# Mutating an antibody Fv against ribonuclease P protein

The target was the ribonuclease P protein component from Prevotellaceae: MSTSDFPRRYTFGKPEHLCLERDINQLFSSRQKSIIAFPLRLLMLVVPYSGSGPHAKVLISVSKRHFKHAVDRNRAKRQVREAYRLQKHRLLEHIPEQSAVHLAFIWLSDDPMPSDLVHKRMLTLLNRAADRLQMGEAPQSTPQ

The starting Fv, numbered sequentially along each chain, was: VH: EVQLVESGGGLVKPGGSLKLSCAASGFTISSYAMSWVRQTPEKRLEWVAMITLRRGRKYYPDSVKGRFTISRDNAKNTLYLQMSSLRSEDTAMYYCARSKSSWSLDYWGQGTLVTVSS VL: DIQMTQSPASQSASLGESVTITCLASQTIYGNLAWYQQKPGKSPQLLIYAADDLADGVPSRFSGSGSGTKFSFKISSLQAEDFVSYYCQQNLGYPYTFGGGTKLEIK

Folding the sequences together gives this model.
């Protein structure tokens, strides 16, 4: 009679990508405040869970404005992807069963960054995002 | 004000059982991951159980797996640790603790002493 | 399991000095490290989370640094109340593990 083990996913597969134009437009037009931990910005929108698939879908954006060459943009995307992949459970455990989240990680720096810094800033973003989900629970749960 | 108050500790013989309680106030227990952490007489700290927020998944180190069960009663806002098949090495001060999003333990109770002795 | 090696086990120092305590992780934990203070007869209290973020109400003389496998905790300008015990903890993966502790004693 155990609850199912939530599998630890260190992968970042195609179902976890936020790729539908409608969903991307909804995320970027939302009035939710972004969370900033330089060199990254995080946008998060809570949506109803569809009933199947992952509870989080992610877009990673690195603009040509920051890096002229594609190899530099791809390195930054890889750094962000890796940092998210290894730490995403910090956020996933806070998502209510009936909800899902859409996320955009936006690169802000004109300079390349060390991977250790990107990992540390990702941890900051994921913790703050999880705090936002918890705050949505606390006022409803302790009325006076 | 956030408070955690443990109770239920005491003296028990090896092989015995004991149930610890942790009454929470100032926050809703199901909105946070909750842990039990013990401190041995040698002052070493050991995490021994965690229950996640909402879904309530339960995690244990191998040293207590199969013998300890963490649970919560959301209506009473209370965390529990059911301990069975107790051994002398389980002697410790048992703390309940709240994790926030960083999984760091931001609030701890005062502890309840469990002594496993013949 | 991720093992945390904390050093030194004890340290003597005088008021107004600075001390540094080190934790080594057996594998990378990125920045998933917390530091706790424990006064005699009391439960631990969180000082630092995410390697270098001060918890609310913690004086600025406390600081943390590091990433990967090596982490440092520093107290600048030691006060009388700082001569107590300190523990690190990794929280990247289960089981979450603590360092062995450091008892700070006044000379």
């Amino acid at each position: 009679m155990s609850t199912s083990d939530f599998p630890r996913r260190y992968t970042f597969g195609k179902p976890e990508h936020l790729c539908l134009e409608r969903d991307i437009n909804q995320l970027f037009s939302s009035r939710q405040k972004s969370i900033i931990a330089f060199p990254l910005r995080l946008l998060m929108l809570v949506v109803p869970y569809s009933g199947s698939g992952p509870h989080a879908k992610v877009l990673i954006s690195v603009s040509k404005r920051h890096f002229k060459h594609a190899v530099d943009r791809n390195r930054a995307k890889r750094q962000v992807r890796e940092a998210y992949r290894l730490q995403k459970h910090r956020l996933l455990e806070h998502i209510p069963e009936q909800s899902a989240v859409h996320l955009a990680f936006i690169w802000l720096s004109d300079d390349p960054m060390p991977s250790d810094l990107v990992h540390k800033r990702m941890l900051t973003l994921l913790n703050r995002a999880a705090d936002r989900l918890q705050m949505g629970e606390a006022p409803q749960s302790t009325p006076q | 004000e956030v408070q955690l108050v443990e109770s239920g500790g005491g003296l028990v013989k090896p092989g015995g059982s004991l149930k610890l309680s942790c009454a929470a106030s100032g926050f809703t227990i199901s909105s946070y991951a909750m842990s039990w952490v013990r401190q041995t007489p040698e002052k070493r700290l050991e995490w021994v159980a965690m229950i996640t927020l909402r879904r309530g998944r339960k995690y244990y180190p191998d040293s207590v797996k199969g013998r300890f069960t963490i649970s919560r009663d959301n209506a009473k806002n209370t965390l529990y640790l059911q301990m069975s098949s107790l051994r002398s090495e389980d002697t410790a001060m048992y703390y309940c603790a709240r994790s926030k999003s960083s999984w760091s333990l931001d609030y701890w109770g005062q502890g309840t002493l469990v002594t496993v002795s013949s | 399991d991720i093992q945390m090696t904390q050093s030194p086990a004890s340290q003597s120092a005088s008021l107004g000095e600075s001390v540094t305590i080190t934790c080594l992780a057996s594998q990378t934990i990125y920045g998933n490290l917390a530091w706790y203070q424990q006064k005699p007869g009391k439960s631990p209290q969180l000082l630092i989370y995410a390697a270098d973020d001060l918890a609310d109400g913690v004086p600025s003389r406390f600081s943390g640094s590091g990433s990967g496998t090596k982490f440092s905790f520093k107290i600048s300008s030691l006060q009388a109340e700082d001569f107590v015990s300190y523990y690190c903890q990794q929280n990247l993966g289960y089981p979450y593990t603590f360092g062995g502790g450091t008892k700070l004693e006044i000379k």

All structures and binding effects described here were inferred by computation, not observed.

## VH Thr52Tyr/Arg57Tyr

In CDR-H2, Thr52 grazed target Glu93, and Arg57 formed a salt bridge with it. The mutant was predicted to be a worse binder than the parent sequence and was dropped. It had no reliable pose, but losing the charge pair was a plausible cause.

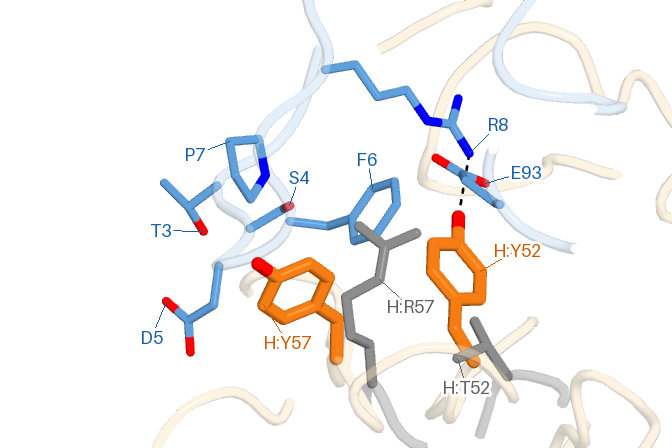
VH Thr52Tyr/Arg57Tyr near target Phe6, Arg8 and Glu93, with old side chains gray, new ones orange and target residues blue. The close-ups each come from a single predicted structure, whose polar contacts are dashed; only those that persist from model to model count as bonds in the text.

## VL Asp52Ser/Tyr96Val

Asp52 in CDR-L2 paired with target Lys120, while Tyr96 in CDR-L3 brushed target Arg90. Set against the parent sequence, the mutant was a weaker predicted binder and was discarded. Its placement was uncertain, though neutral serine could not have preserved the salt bridge.

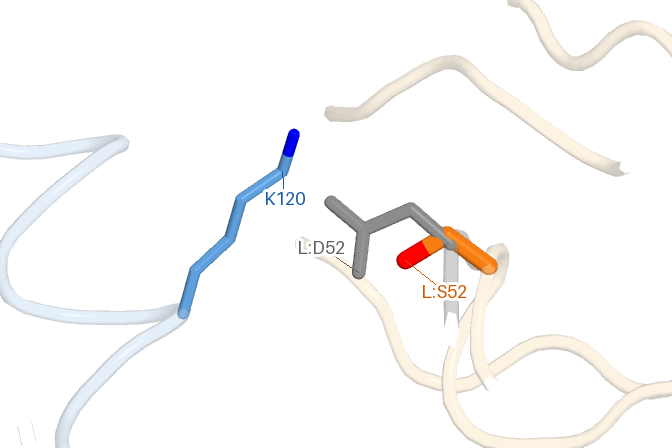
VL Asp52Ser beside target Lys120.

## VH Leu53Gly/VL Tyr30Asn

VH Leu53 rested against target His94, and Tyr30 in CDR-L1 against target Leu86 and His119. Computationally, the mutant bound less favorably than the parent sequence, which was retained. No dependable pose emerged; both smaller residues probably covered less of the target's helices.

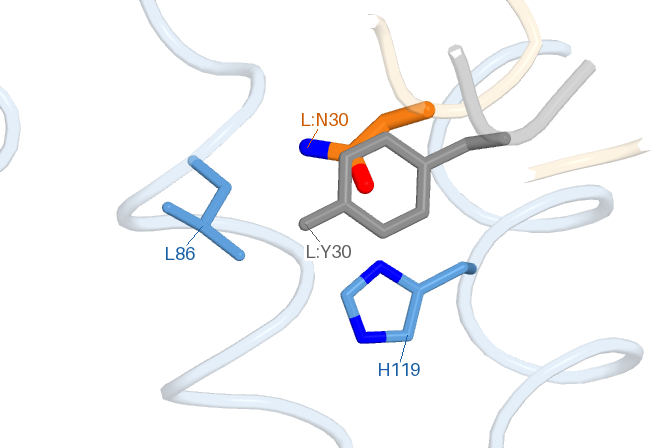
VL Tyr30Asn with target Leu86 and His119.

## VH Ser101His/VL Leu92Trp/VL Tyr94Val

Ser101 in CDR-H3 hydrogen-bonded to target Asn127 and Asp131. In CDR-L3, the Leu92 backbone bonded to target His89, and Tyr94 lay against target Arg8. The mutant was a better predicted binder and became the parent sequence.

In a shifted pose, VL Trp92 covered target Leu86 and Gln87 and bonded through its backbone to target Arg8. VH His101 and VL Val94 made only glancing contacts, while VH Tyr59 reached target Phe6. The broad indole may have buried more helix surface, but no mutation was tested alone.

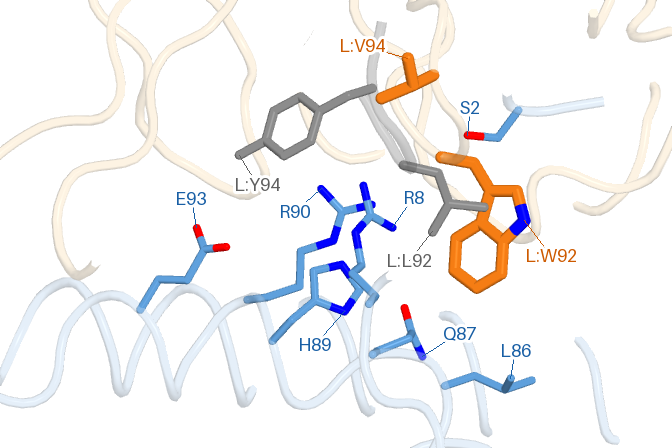
VL Leu92Trp/Tyr94Val with target Arg8, Leu86, Gln87 and His89.

## VH Leu53Tyr

VH Leu53 now lay against target Glu93 and His94. Beside the parent sequence, the mutant was a far weaker predicted binder and was rejected. It could not be placed reliably; perhaps the rigid ring was too bulky for this site.

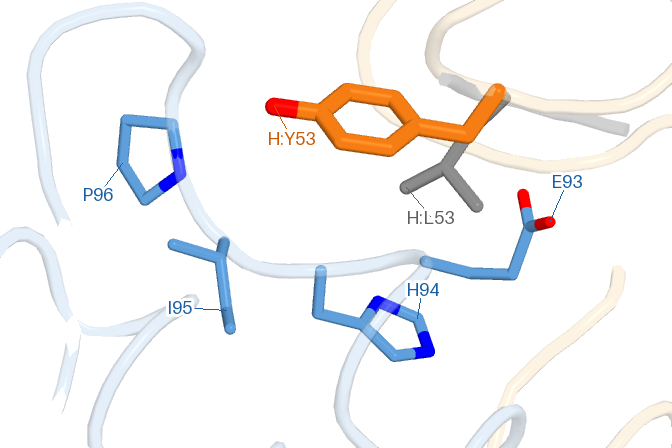
VH Leu53Tyr near target Glu93 through Pro96.

## VL Asn32Tyr/Trp92Val

Asn32 in CDR-L1 hydrogen-bonded to target Arg90, and VL Trp92 contacted target Arg8, Leu86 and Gln87. Modelled binding compared unfavorably with that of the parent sequence, which stood.

The pose moved, with VL Tyr32 meeting target Gln87, Arg90 and Leu123, and VL Val92 meeting target Phe6. These contacts apparently did not make up for losing the indole and several VH interactions.

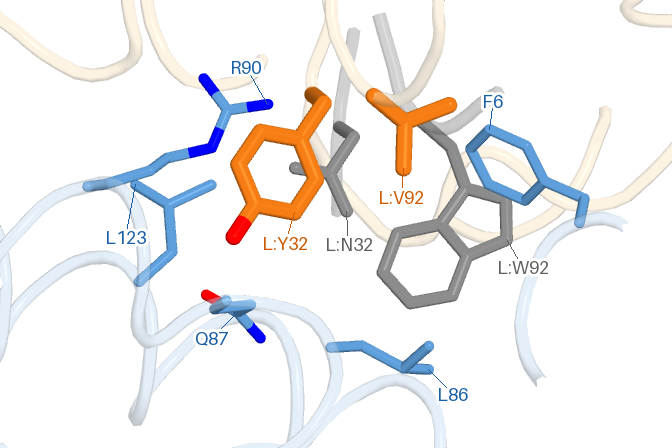
VL Asn32Tyr/Trp92Val with target Phe6, Leu86, Gln87, Arg90 and Leu123.

## VL Asn91Asp/Tyr96Trp

In CDR-L3, the Asn91 backbone bonded to target Arg90, while Tyr96 had no persistent contact. The mutant was predicted to be a far worse binder than the parent sequence and was dropped. Without a trustworthy pose, the contacts offered no explanation.

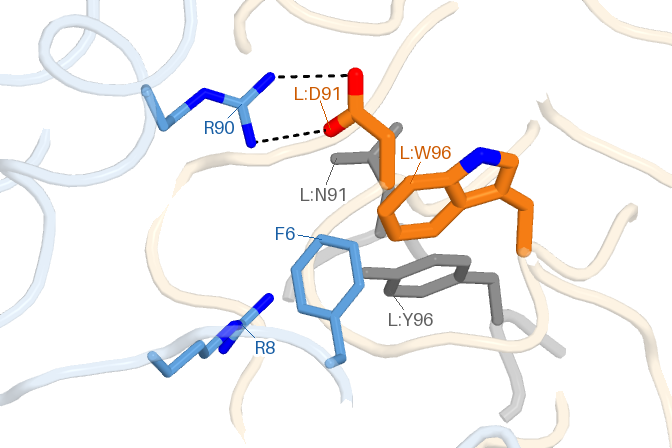
VL Asn91Asp/Tyr96Trp near target Phe6, Arg8 and Arg90.

## VL Tyr30Val/Trp92Phe

VL Tyr30 touched target Leu86 and His119, and VL Trp92 touched target Arg8, Leu86 and Gln87. Relative to the parent sequence, the mutant was a weaker predicted binder and was set aside. Its pose was unresolved, but shrinking both aromatics may have uncovered target Leu86.

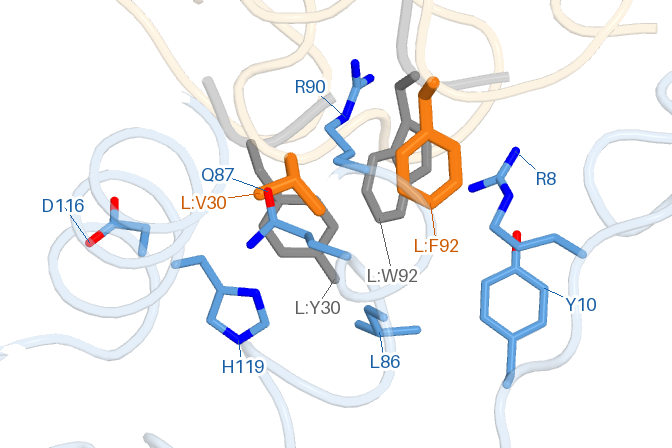
VL Tyr30Val/Trp92Phe with target Arg8, Leu86, Gln87 and His119.

## VH Arg55Gly/VL Asn32Thr

Arg55 in CDR-H2 had no lasting target contact, whereas VL Asn32 hydrogen-bonded to target Arg90. Computationally, the mutant bound far more favorably than the parent sequence and replaced it.

VL Thr32 settled against target Leu123, and VH Gly55 remained unengaged. As the pose shifted, the backbones of VH Arg54 and VL Trp92 bonded to target Glu93 and Arg90, respectively. Threonine's methyl group may have suited the leucine, and glycine may have relaxed the loop, but their effects were not separated.

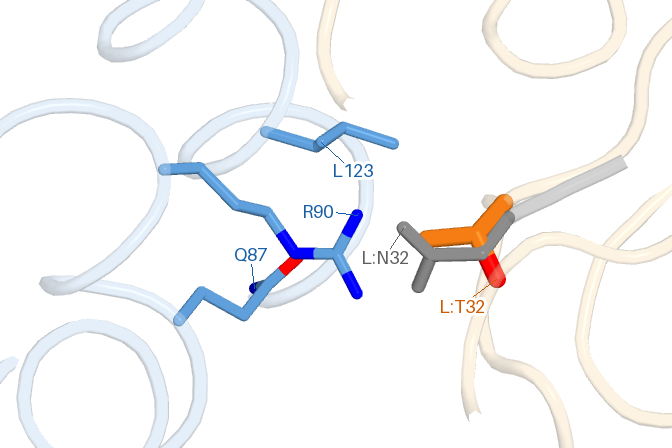
VL Asn32Thr with target Gln87, Arg90 and Leu123.

## VL Gly93Asn

Gly93 in CDR-L3 skimmed target Thr3. The mutant was predicted to be about as good a binder as the parent sequence, which was kept. VL Asn93 only brushed target Tyr10, while a shift moved VH Tyr59 from target Phe6 to Arg8 and Glu93. Gains and losses seemingly balanced.

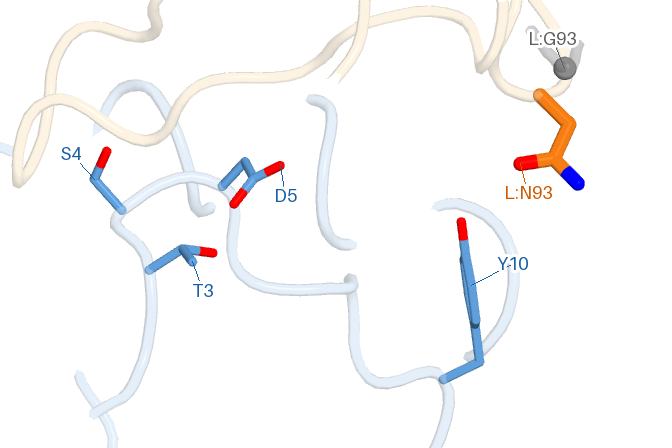
VL Gly93Asn near target Thr3 and Tyr10.

## VL Tyr49Lys/Trp92Phe

Tyr49 in the VL framework grazed target Asn127. VL Trp92 covered target Leu86 and Gln87, and its backbone bonded to target Arg90. Set against the parent sequence, the mutant was a far weaker predicted binder and was discarded.

VL Lys49 found no stable partner, and VL Phe92 scarcely reached target Asp5 and Arg90. Lost indole packing was a plausible cause, although the lysine could also have contributed.

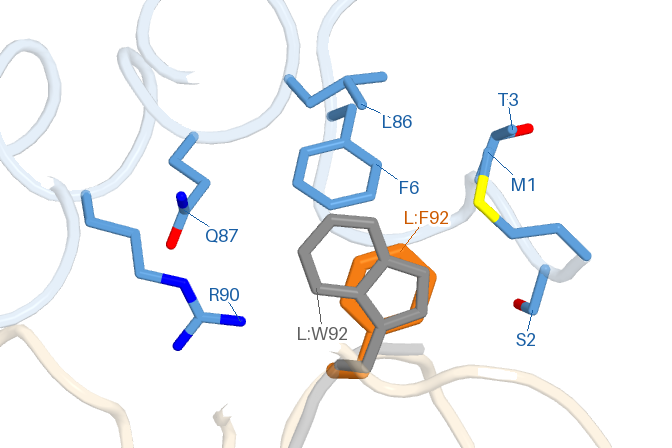
VL Trp92Phe with target Leu86, Gln87 and Arg90.

## VH Thr52Tyr/VL Tyr96Arg

Both original residues lightly touched target Phe6, and VH Thr52 also grazed target Glu93. In the calculations, the mutant bound much less favorably than the parent sequence, which remained.

VH Tyr52 pressed against target Phe6 and Glu93, but VL Arg96 lay near target Arg8. Repulsion between these positive charges, with hydrogen bonds lost elsewhere, may have outweighed the added packing.

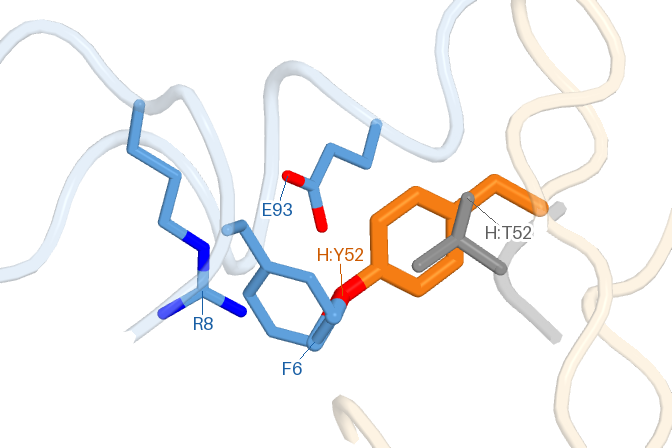
VH Thr52Tyr with target Phe6, Arg8 and Glu93.

## VH Leu53Gln/Arg54Gln

VH Leu53 leaned on target His94, and VH Arg54 hydrogen-bonded to target Glu93 and Ile95. The mutant was a roughly equivalent predicted binder, so the parent sequence stayed.

In an altered pose, VH Gln53 kept the histidine contact and added a hydrogen bond to it, while VH Gln54 disengaged. One change may have offset the other.

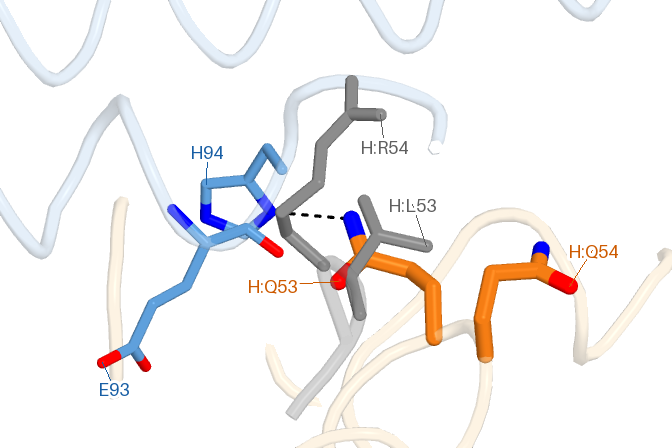
VH Leu53Gln/Arg54Gln near target Glu93 and His94, with the old binder superimposed on the new pose.

## VH Arg54Asp

VH Arg54 rested on target Glu93 and bonded to the target Ile95 backbone. Compared with the parent sequence, the mutant was a stronger predicted binder and was carried forward.

VH Asp54 lay near target Glu97, a like-charge pairing that did not explain the gain. The benefit may have come from the shifted pose, in which VH Arg57 bonded to the target Phe6 backbone and VH Tyr59 to target Arg8.

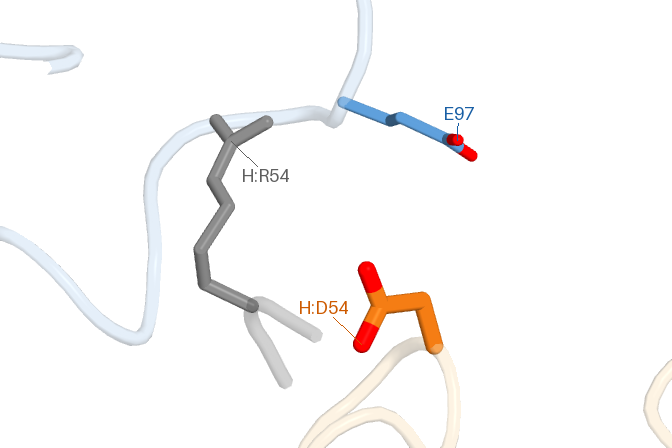
VH Arg54Asp near target Glu97, with the old binder superimposed on the new pose.

## VH Ser31Arg/VL Gly31Ala

Ser31 in CDR-H1 hydrogen-bonded to target Glu137, and Gly31 in CDR-L1 brushed target Leu123. Computationally, the mutant bound more favorably than the parent sequence and was adopted.

VH Arg31 lay along target Gln134 and Gly136 and bonded to the target Met135 backbone, while VL Ala31 met target Lys120. Arginine's reach and alanine's methyl group could each have extended the interface, but neither was tested alone.

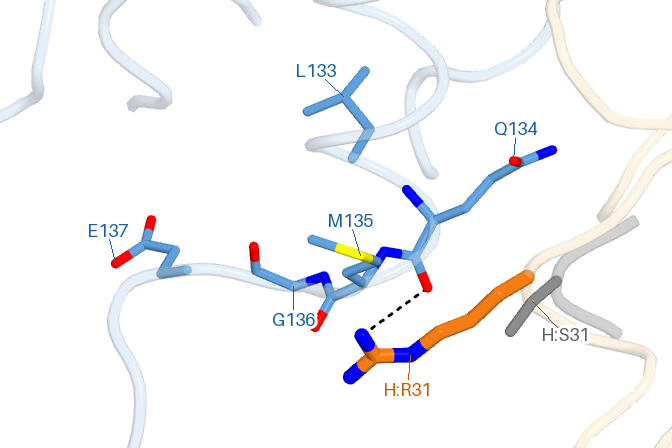
VH Ser31Arg with target Leu133 through Glu137.

## The resulting design

The best design, predicted to bind far better than the start, combined VH Ser31Arg/Arg54Asp/Arg55Gly/Ser101His with VL Gly31Ala/Asn32Thr/Leu92Trp/Tyr94Val: VH: EVQLVESGGGLVKPGGSLKLSCAASGFTISRYAMSWVRQTPEKRLEWVAMITLDGGRKYYPDSVKGRFTISRDNAKNTLYLQMSSLRSEDTAMYYCARSKHSWSLDYWGQGTLVTVSS VL: DIQMTQSPASQSASLGESVTITCLASQTIYATLAWYQQKPGKSPQLLIYAADDLADGVPSRFSGSGSGTKFSFKISSLQAEDFVSYYCQQNWGVPYTFGGGTKLEIK

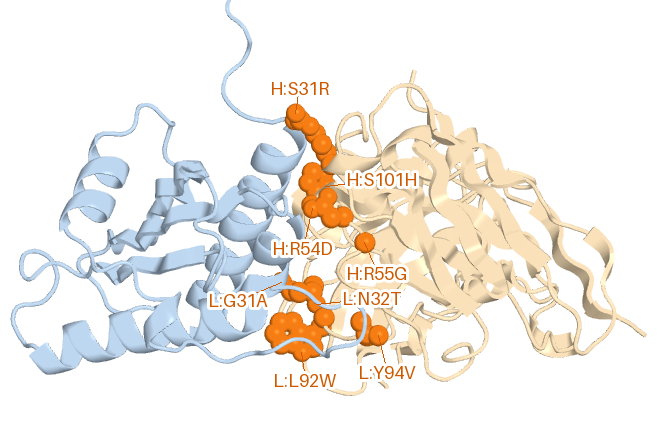
The final complex, with the target pale blue, the binder pale orange and mutated side chains as orange spheres.

The predictions favored aromatic and aliphatic packing along the target helix from Gln87 to His94, supplied by VH Trp103, VH Leu53 and VL Trp92, with VL Tyr30 on target His119 nearby. Polar partners surrounded this core: VH Arg57 and Tyr59 for target Glu93, VH Ser102 and VL Asn91 for target Arg90, VH His101 for target Asp131, and the acidic VL Asp52 and Asp53 for target Lys120. Favored designs also carried small residues at VL 31 and 32, a long hydrogen-bond donor at VH 31, and aspartate followed by glycine at VH 54 and 55.

The predictions disfavored tyrosine at VH 53. They also went against mutants that removed the salt bridges to target Glu93 or Lys120, shrank VL Tyr30 or Trp92, replaced VL Tyr96, or put tyrosine at VH 52, although each of those changes was tested only in combination.